Designing a nanobody against the PDZ domain of human PRKCA-binding protein

A PDZ groove poses a mixed chemical problem. It offers a strand edge with exposed backbone groups beside a helix and a hydrophobic cleft, and a binder must cover the nonpolar surface while replacing the hydrogen bonds that polar groups lose as water leaves. Here the target is the PDZ domain of human PRKCA-binding protein, and the binder is a nanobody.

Target sequence: KVTLQKDAQNLIGISIGGGAQYCPCLYIVQVFDNTPAALDGTVAAGDEITGVNGRSIKGKTKVEVAKMIQEVKGEVTIHYNKLQ

Starting nanobody: EVQLVESGGGVVQPGRSLRLSCAASGFTISKSPMHWVRQAPGKGLEWIGNILPRGVKLYNPSLKSLVTISRDDSTNTLYLQMNSLRAEDTAIYYCARDEPYTLYRREHEDYVDSWGKGTLVTVSS

This is the structural model for those sequences.
């Protein structure tokens, strides 16, 4: 897991894919330059998201997970598996 | 309009290889995550893998040694190469466009995932 400090717009600088029938897993599509996620360096494109602040994201859509991340203020803990 | 048209399916003998195509129109294939999925008779959807805009590929671990996903940006076409085909690989194969949800400088975007109509692969001994 990794804890990221959110920026002034309450964002960490990633995009999320999956969370659908064709791909039930949630994965990071992109880590944007000069963002909390990029400056931290822990997560990268292709990593699977498994939880947010200790809450499992199993069965959730990418929109639901994005909202879970957005609703947390100040810092957020992302649970992940690295791309193998 | 966004369209995905799969082709290349048919009847093949076990042990043979087959390459499926997914012709995309209405968007640039290299700008979206693209997935292959399949559905065997009487079963649910099985995710095969994807290719991300920057070329990162993810695969279902159970299929990783048997399949390769690629794309040709000049023809806007996604490919699935399947090797050492088995009877259990008999399925309808679909490509799908995944619209990412972006948590960067924008609050949200409207998202519409897209599917092809599928191409049937039958592996018959």
């Amino acid at each position: 897991k990794v804890t990221l400090q959110k920026d002034a717009q309450n964002l960490i600088g990633i995009s999320i894919g999956g969370g659908a029938q064709y791909c039930p897993c949630l994965y990071i599509v992109q880590v944007f330059d000069n963002t909390p996620a990029a400056l931290d360096g822990t997560v990268a494109a292709g990593d699977e998201i498994t939880g947010v602040n200790g809450r499992s994201i199993k069965g959730k859509t990418k929109v639901e997970v994005a909202k879970m991340i957005q609703e947390v203020k100040g810092e957020v803990t992302i649970h992940y598996n690295k791309l193998q | 309009e966004v369209q995905l048209v799969e082709s290349g399916g048919g009847v093949v003998q076990p042990g043979r290889s087959l390459r499926l195509s997914c012709a995309a129109s209405g968007f640039t294939i290299s700008k979206s995550p693209m997935h292959w999925v399949r559905q065997a008779p009487g079963k649910g959807l099985e995710w095969i893998g994807n290719i991300l805009p920057r070329g990162v590929k993810l695969y279902n671990p159970s299929l990783k040694s048997l399949v390769t996903i690629s794309r040709d940006d000049s023809t806007n076409t996604l490919y699935l190469q399947m090797n050492s085909l088995r009877a259990e690989d008999t399925a309808i194969y679909y490509c799908a466009r995944d619209e990412p949800y972006t948590l960067y400088r924008r609050e949200h975007e409207d998202y519409v995932d897209s599917w092809g109509k599928g191409t049937l692969v039958t592996v018959s001994s």

All structures and binding effects described here are predicted by computation, and none is measured in a laboratory. Numbering runs sequentially along each chain and follows no antibody scheme. Residues belong to the nanobody unless marked as the target's.

In the starting model, CDR3 lies along the groove, while CDR1, CDR2 and the framework cover a neighboring patch around target Tyr22, Tyr27 and Val29. Each variant is built from and compared with the reference, meaning the best design so far.

1. Would Pro53Ser + Arg54Ser + Tyr101Phe make the binder better? Prediction: Probably not; it looks worse, and the starting design remains the reference. In CDR2, Pro53 rests on target Val29 and Arg54 grazes target Gln30, while Tyr101 in CDR3 lies against target Lys62, Val63 and Ala66. The swaps remove a rigid ring, a charge and a hydroxyl, but the variant cannot be placed reliably, so the cause stays open.

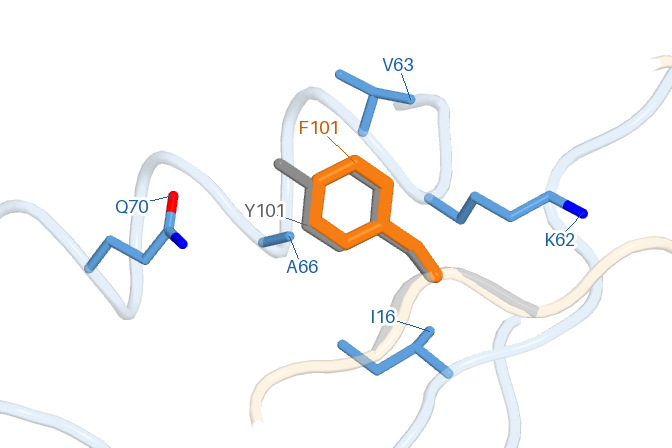
Tyr101Phe near target Ile16, Lys62, Val63 and Ala66, with the old side chain gray, the new one orange and target residues blue. Each close-up shows one of several predicted models, with close polar atoms joined by dashes; some don't hold up in repeat predictions, and the text doesn't count them.

2. Does His35Phe + Asp98Glu + Tyr104Thr strengthen or weaken the complex? Prediction: It does neither appreciably, so the reference stays. In CDR1, His35 touches target Tyr22 and Cys23 and hydrogen-bonds to target Tyr27; phenylalanine keeps only the first contact. In CDR3, Glu98 preserves the salt bridge to target Lys62 but leaves target Tyr22, and the smaller Thr104 loses target Thr35. These losses either matter little or are offset.

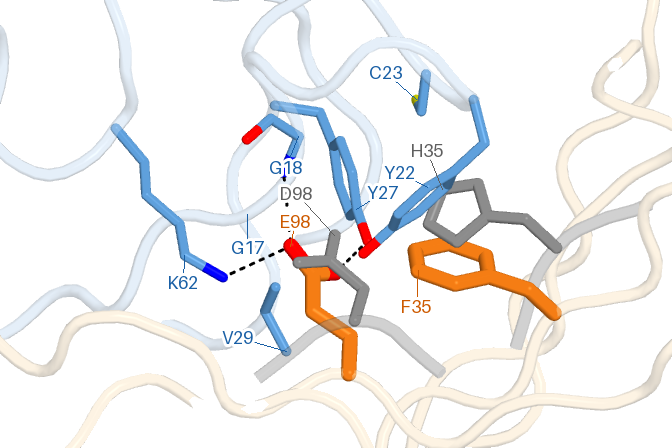
Asp98Glu and His35Phe among target Gly18, Tyr22, Tyr27 and Lys62.

3. Does Asp98Ser + Thr102Ile + Leu103Lys reduce the binder's hold on the target? Prediction: Yes, the hold is reduced. In the reference CDR3, Asp98 pairs with target Lys62, Thr102 meets target Phe32, and Leu103 nestles among target Ile14, Ala66 and Ile69. No dependable bound structure emerges, but losing the acid and putting a charge in a hydrophobic pocket are both plausible costs.

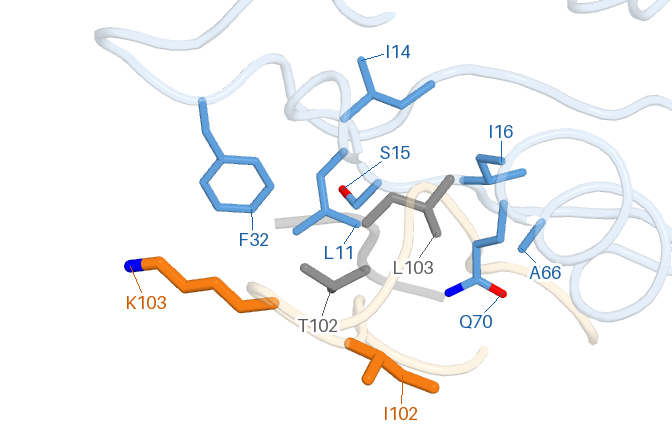
Leu103Lys and Thr102Ile, overlaid on the earlier design's pose, near target Ile14, Phe32 and Ala66.

4. Is Leu58Pro + Arg97Ser + Glu107Asn a better binder, a worse one, or equivalent? Prediction: Roughly equivalent, and the swaps are not kept. Leu58 in CDR2 covers target Tyr27, Gly46 and Leu83, whereas proline reaches only the last. A new hydrogen bond from Lys64 to the backbone of target Gln84 may compensate. CDR3 positions 97 and 107 have little or no contact in either form.

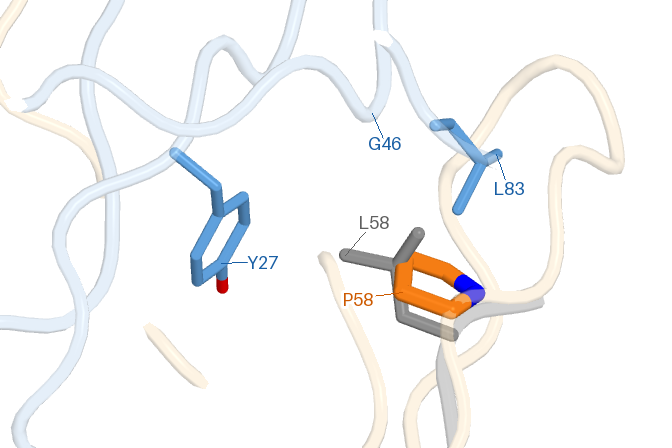
Leu58Pro beside target Tyr27, Gly46 and Leu83.

5. Would Arg54Lys + Asp98Glu + Tyr104Asn make the binder better? Prediction: Probably, yes, and it becomes the reference. Like aspartate, Glu98 bonds to target Lys62, Tyr27 and the Gly18 backbone. Lys54 makes no lasting contact, and Asn104 gives up tyrosine's packing against target Gly13, Phe32 and Thr35, while Tyr111 now meets target Lys62 and Val63. The contacts do not clearly explain the gain, and Asp98Glu also appears in the neutral variant 2.

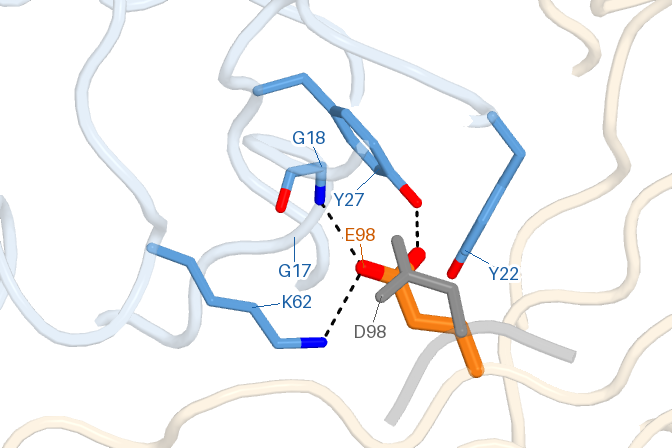
Asp98Glu among target Gly17, Gly18, Tyr22, Tyr27 and Lys62.

6. Does Leu52Tyr + Val56Leu + Leu58Gln strengthen or weaken the complex? Prediction: It weakens it greatly. The two original CDR2 leucines cover target Tyr27, Ala45, Gly46 and Leu83, with Val56 at the fringe. Added bulk and polarity may suit this patch poorly, although the variant's position is too uncertain to show how.

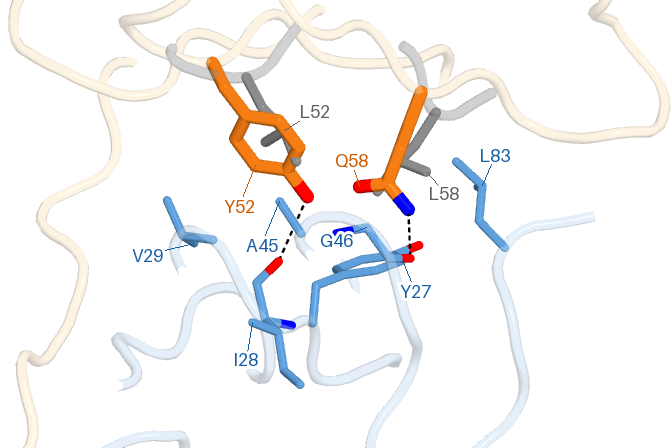
Leu52Tyr and Leu58Gln near target Tyr27, Ala45, Gly46 and Leu83.

7. Does Pro33Asn + Lys57Pro + Arg106Pro loosen the binder's hold? Prediction: Yes, severely. Asn33 in CDR1 touches target Val29 as proline does, CDR2 position 57 stays off the target, and CDR3 position 106 shifts a glancing contact from target Gln70 to Leu11. The contacts leave the loss unexplained; removing one proline and adding two may alter loop shape.

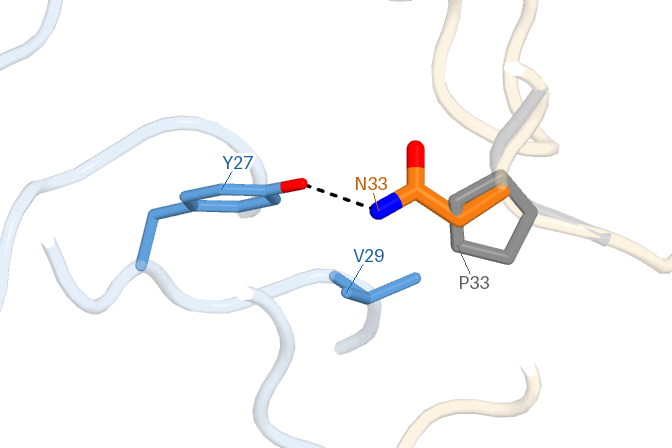
Pro33Asn beside target Tyr27 and Val29.

8. Is Glu98Thr + Pro100Lys + Asn104Val better, worse or equivalent? Prediction: A far worse binder. Threonine cannot replace the Glu98 salt bridge, and a flexible, charged lysine displaces the proline resting on target Val29. Asn104 has only a faint contact with target Leu11 to lose. Without a credible model of this complex, the first two swaps are only suspects.

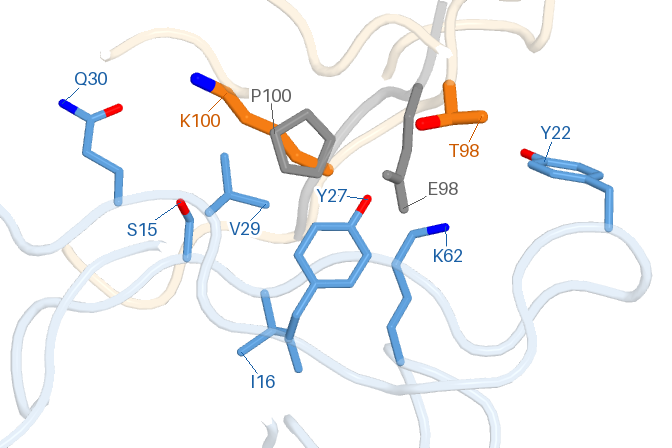
Glu98Thr and Pro100Lys near target Tyr27, Val29 and Lys62.

9. Would Asn50Phe + Leu52Ile + Tyr101Glu improve the binder? Prediction: Probably not; it looks worse. In CDR2, Phe50 trades a hydrogen bond to target Tyr27 for packing, and Ile52 gains target Val29, while Pro53 and Leu58 lose contacts. Glu101 keeps tyrosine's neighbors and its backbone bond to target Ile16. A disturbed CDR2 fit or the missing ring at 101 could be responsible.

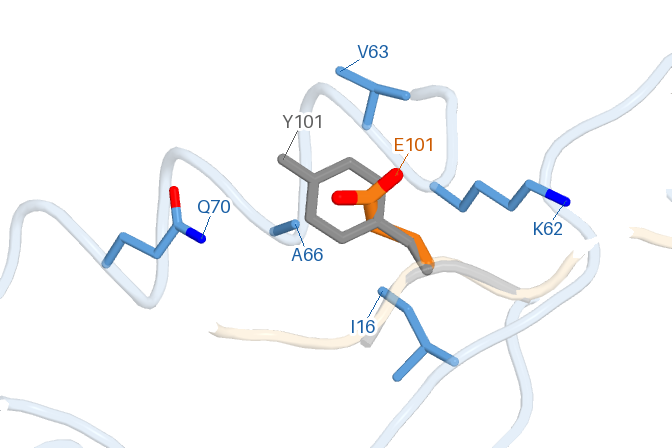
Tyr101Glu beside target Ile16, Lys62, Val63 and Ala66.

10. Does Glu98Arg + Glu99Phe + Arg105Ser strengthen or weaken the complex? Prediction: It weakens it sharply. Both CDR3 glutamates engage target Lys62, Glu98 by its side chain and Glu99 by its backbone, while Arg105 has no stable partner. The variant finds no convincing placement, perhaps because it removes two acids and brings a positive charge toward that lysine.

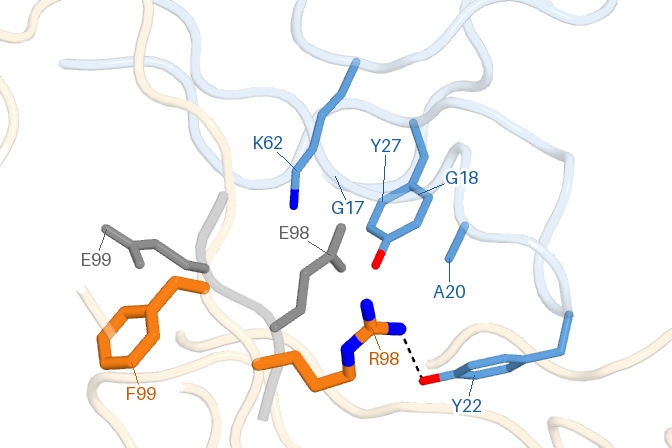
Glu98Arg and Glu99Phe near target Tyr22, Tyr27 and Lys62.

11. Does Thr102Asn + Arg106Pro reduce the binder's hold? Prediction: No, the hold becomes firmer, and this is the new reference. Asn102 keeps the contact with target Phe32, and Pro106 stays peripheral. Nearby, Leu103 gains target Ile16 and Asn104 gains target Gly13, suggesting that CDR3 sits more snugly. Arg106Pro is thus tolerated here, despite its presence in variant 7.

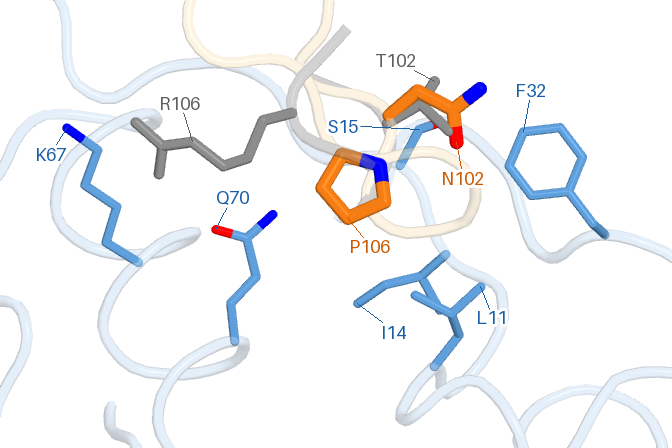
Thr102Asn and Arg106Pro near target Leu11, Phe32 and Gln70.

12. Is His35Val + Lys54His + Glu98Leu better, worse or equivalent? Prediction: A much worse binder. Val35 loses all of histidine's contacts, and His54 only skims the target. Leu98 leans on target Tyr22 but forfeits every polar bond of glutamate, and Asp113 in CDR3 lets go of that tyrosine. New framework contacts apparently cannot replace this polar network.

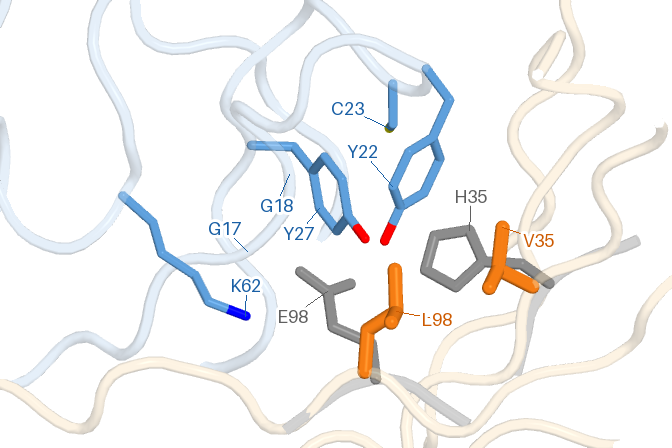
Glu98Leu and His35Val among target Tyr22, Cys23, Tyr27 and Lys62.

13. Would Leu58Thr + Glu98Phe + Asn104Leu make the binder better? Prediction: Probably not; it looks far worse. The swaps shorten a hydrophobic CDR2 contact, remove the acid facing target Lys62, and replace the amide beside target Gly13 and Phe32. The new contacts cannot be assigned, but the result agrees with the earlier variants lacking an acid at 98.

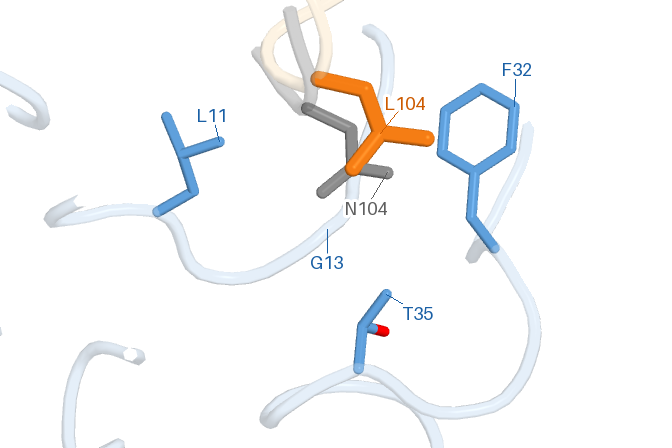
Asn104Leu near target Leu11, Gly13, Phe32 and Thr35.

14. Does Glu98Asp + Asp113Ile strengthen or weaken the complex? Prediction: It weakens it. The shorter Asp98 keeps the salt bridge and gains target Tyr22, but loses target Gly17 and Gly18. Ile113 still touches target Tyr22, yet its side chain cannot hydrogen-bond. Either shorter reach or lost polarity could account for the decline.

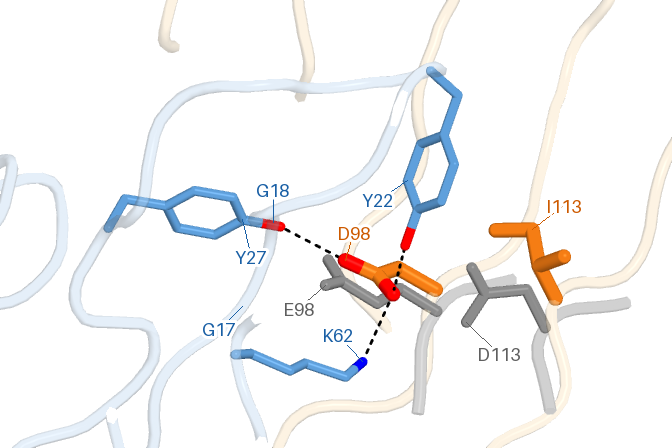
Glu98Asp and Asp113Ile near target Gly17, Gly18, Tyr22 and Lys62.

15. Does His35Arg + Leu103Tyr + Tyr111Gln loosen the binder's hold? Prediction: Yes, by a large margin. Arg35 loses the bond to target Tyr27 and sits close to target Lys62, where repulsion is likely. The bulkier Tyr103 bonds to the backbone of target Ile12 but loses the backbone bond to target Ile14 and the contact with target Ile16. Gln111 gives up only faint contacts.

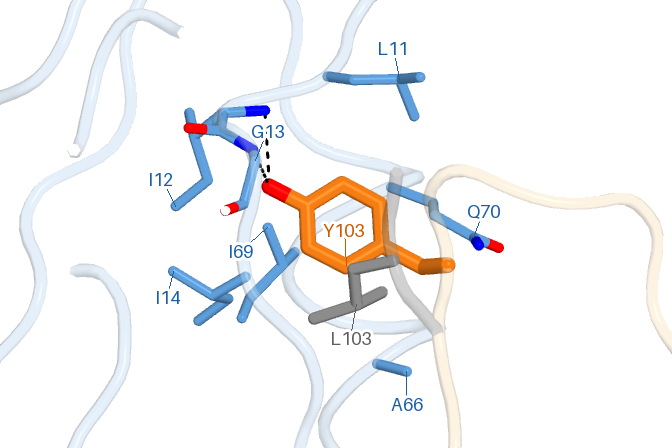
Leu103Tyr among target Ile12, Ile14, Ala66 and Ile69.

16. Is Pro33Lys + Asn102Leu + Leu103Lys better, worse or equivalent? Prediction: A far worse binder. In the reference, Pro33 meets target Val29, Asn102 meets target Phe32, and Leu103 fills the hydrophobic pocket. The variant has no trustworthy bound arrangement; as in variant 3, placing lysine against nonpolar surface is a likely penalty.

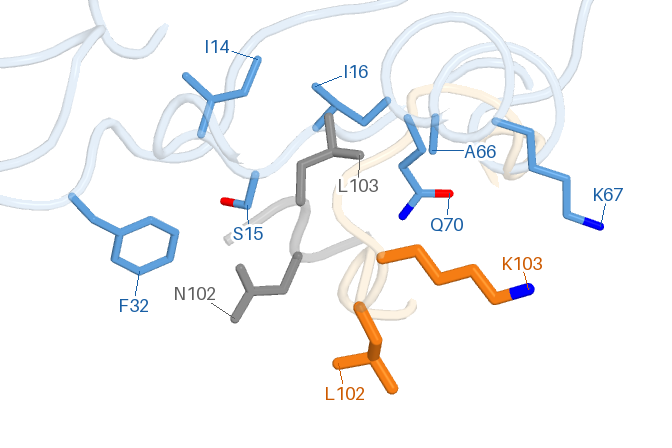
Leu103Lys and Asn102Leu, overlaid on the earlier design's pose, near target Ile14, Ile16, Phe32 and Ala66.

17. Would Pro53Met + Pro106Ile + Tyr111Lys make the binder better? Prediction: Probably, yes, and it becomes the reference. The longer Met53 keeps target Val29 and extends to target Gln30, while framework Leu45 gains target Tyr22. Ile106 only brushes target Gln9, and Lys111 has no persistent contact. Broader packing may help, though no swap is tested alone.

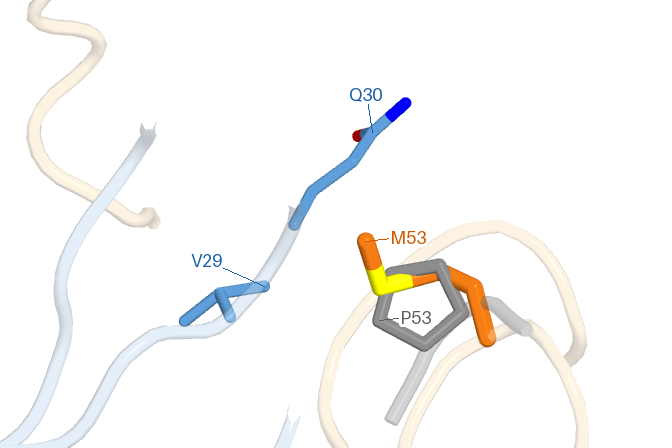
Pro53Met beside target Val29 and Gln30.

Variant 17 is the best design overall, with a confidently modelled interface and far better predicted binding than the start. It carries Pro53Met + Arg54Lys + Asp98Glu + Thr102Asn + Tyr104Asn + Arg106Ile + Tyr111Lys.

Final nanobody: EVQLVESGGGVVQPGRSLRLSCAASGFTISKSPMHWVRQAPGKGLEWIGNILMKGVKLYNPSLKSLVTISRDDSTNTLYLQMNSLRAEDTAIYYCAREEPYNLNRIEHEDKVDSWGKGTLVTVSS

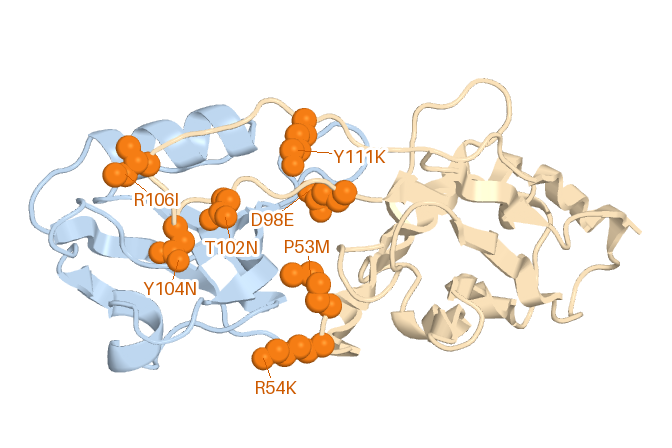
The whole final complex, with the target pale blue, the binder pale orange and side chains that differ from the start as orange spheres.

Because the swaps come in groups, the preferences at single positions are inferences. In the groove, the predictions favor a CDR3 whose backbone pairs with target Ile14 and Ile16, with Tyr101 against the helix and an aliphatic Leu103 in the pocket. Small polar asparagines serve at 102 and 104, beside target Phe32.

Next to the groove, they favor an acid at 98, glutamate in the best design, linking target Lys62, Tyr27 and Gly18. His35, Asn50 and Asp113 supply hydrogen bonds to the target's tyrosines, and framework Val37, Leu45, Trp47 and Trp115 surround target Tyr22. Nonpolar Pro33, Met53 and Pro100 cover target Val29, while Leu52 and Leu58 flank target Tyr27. The predictions argue against losing the acid at 98, bringing positive charge near target Lys62, putting lysine or a bulky ring at 103, and adding bulk and polarity together at 52 and 58.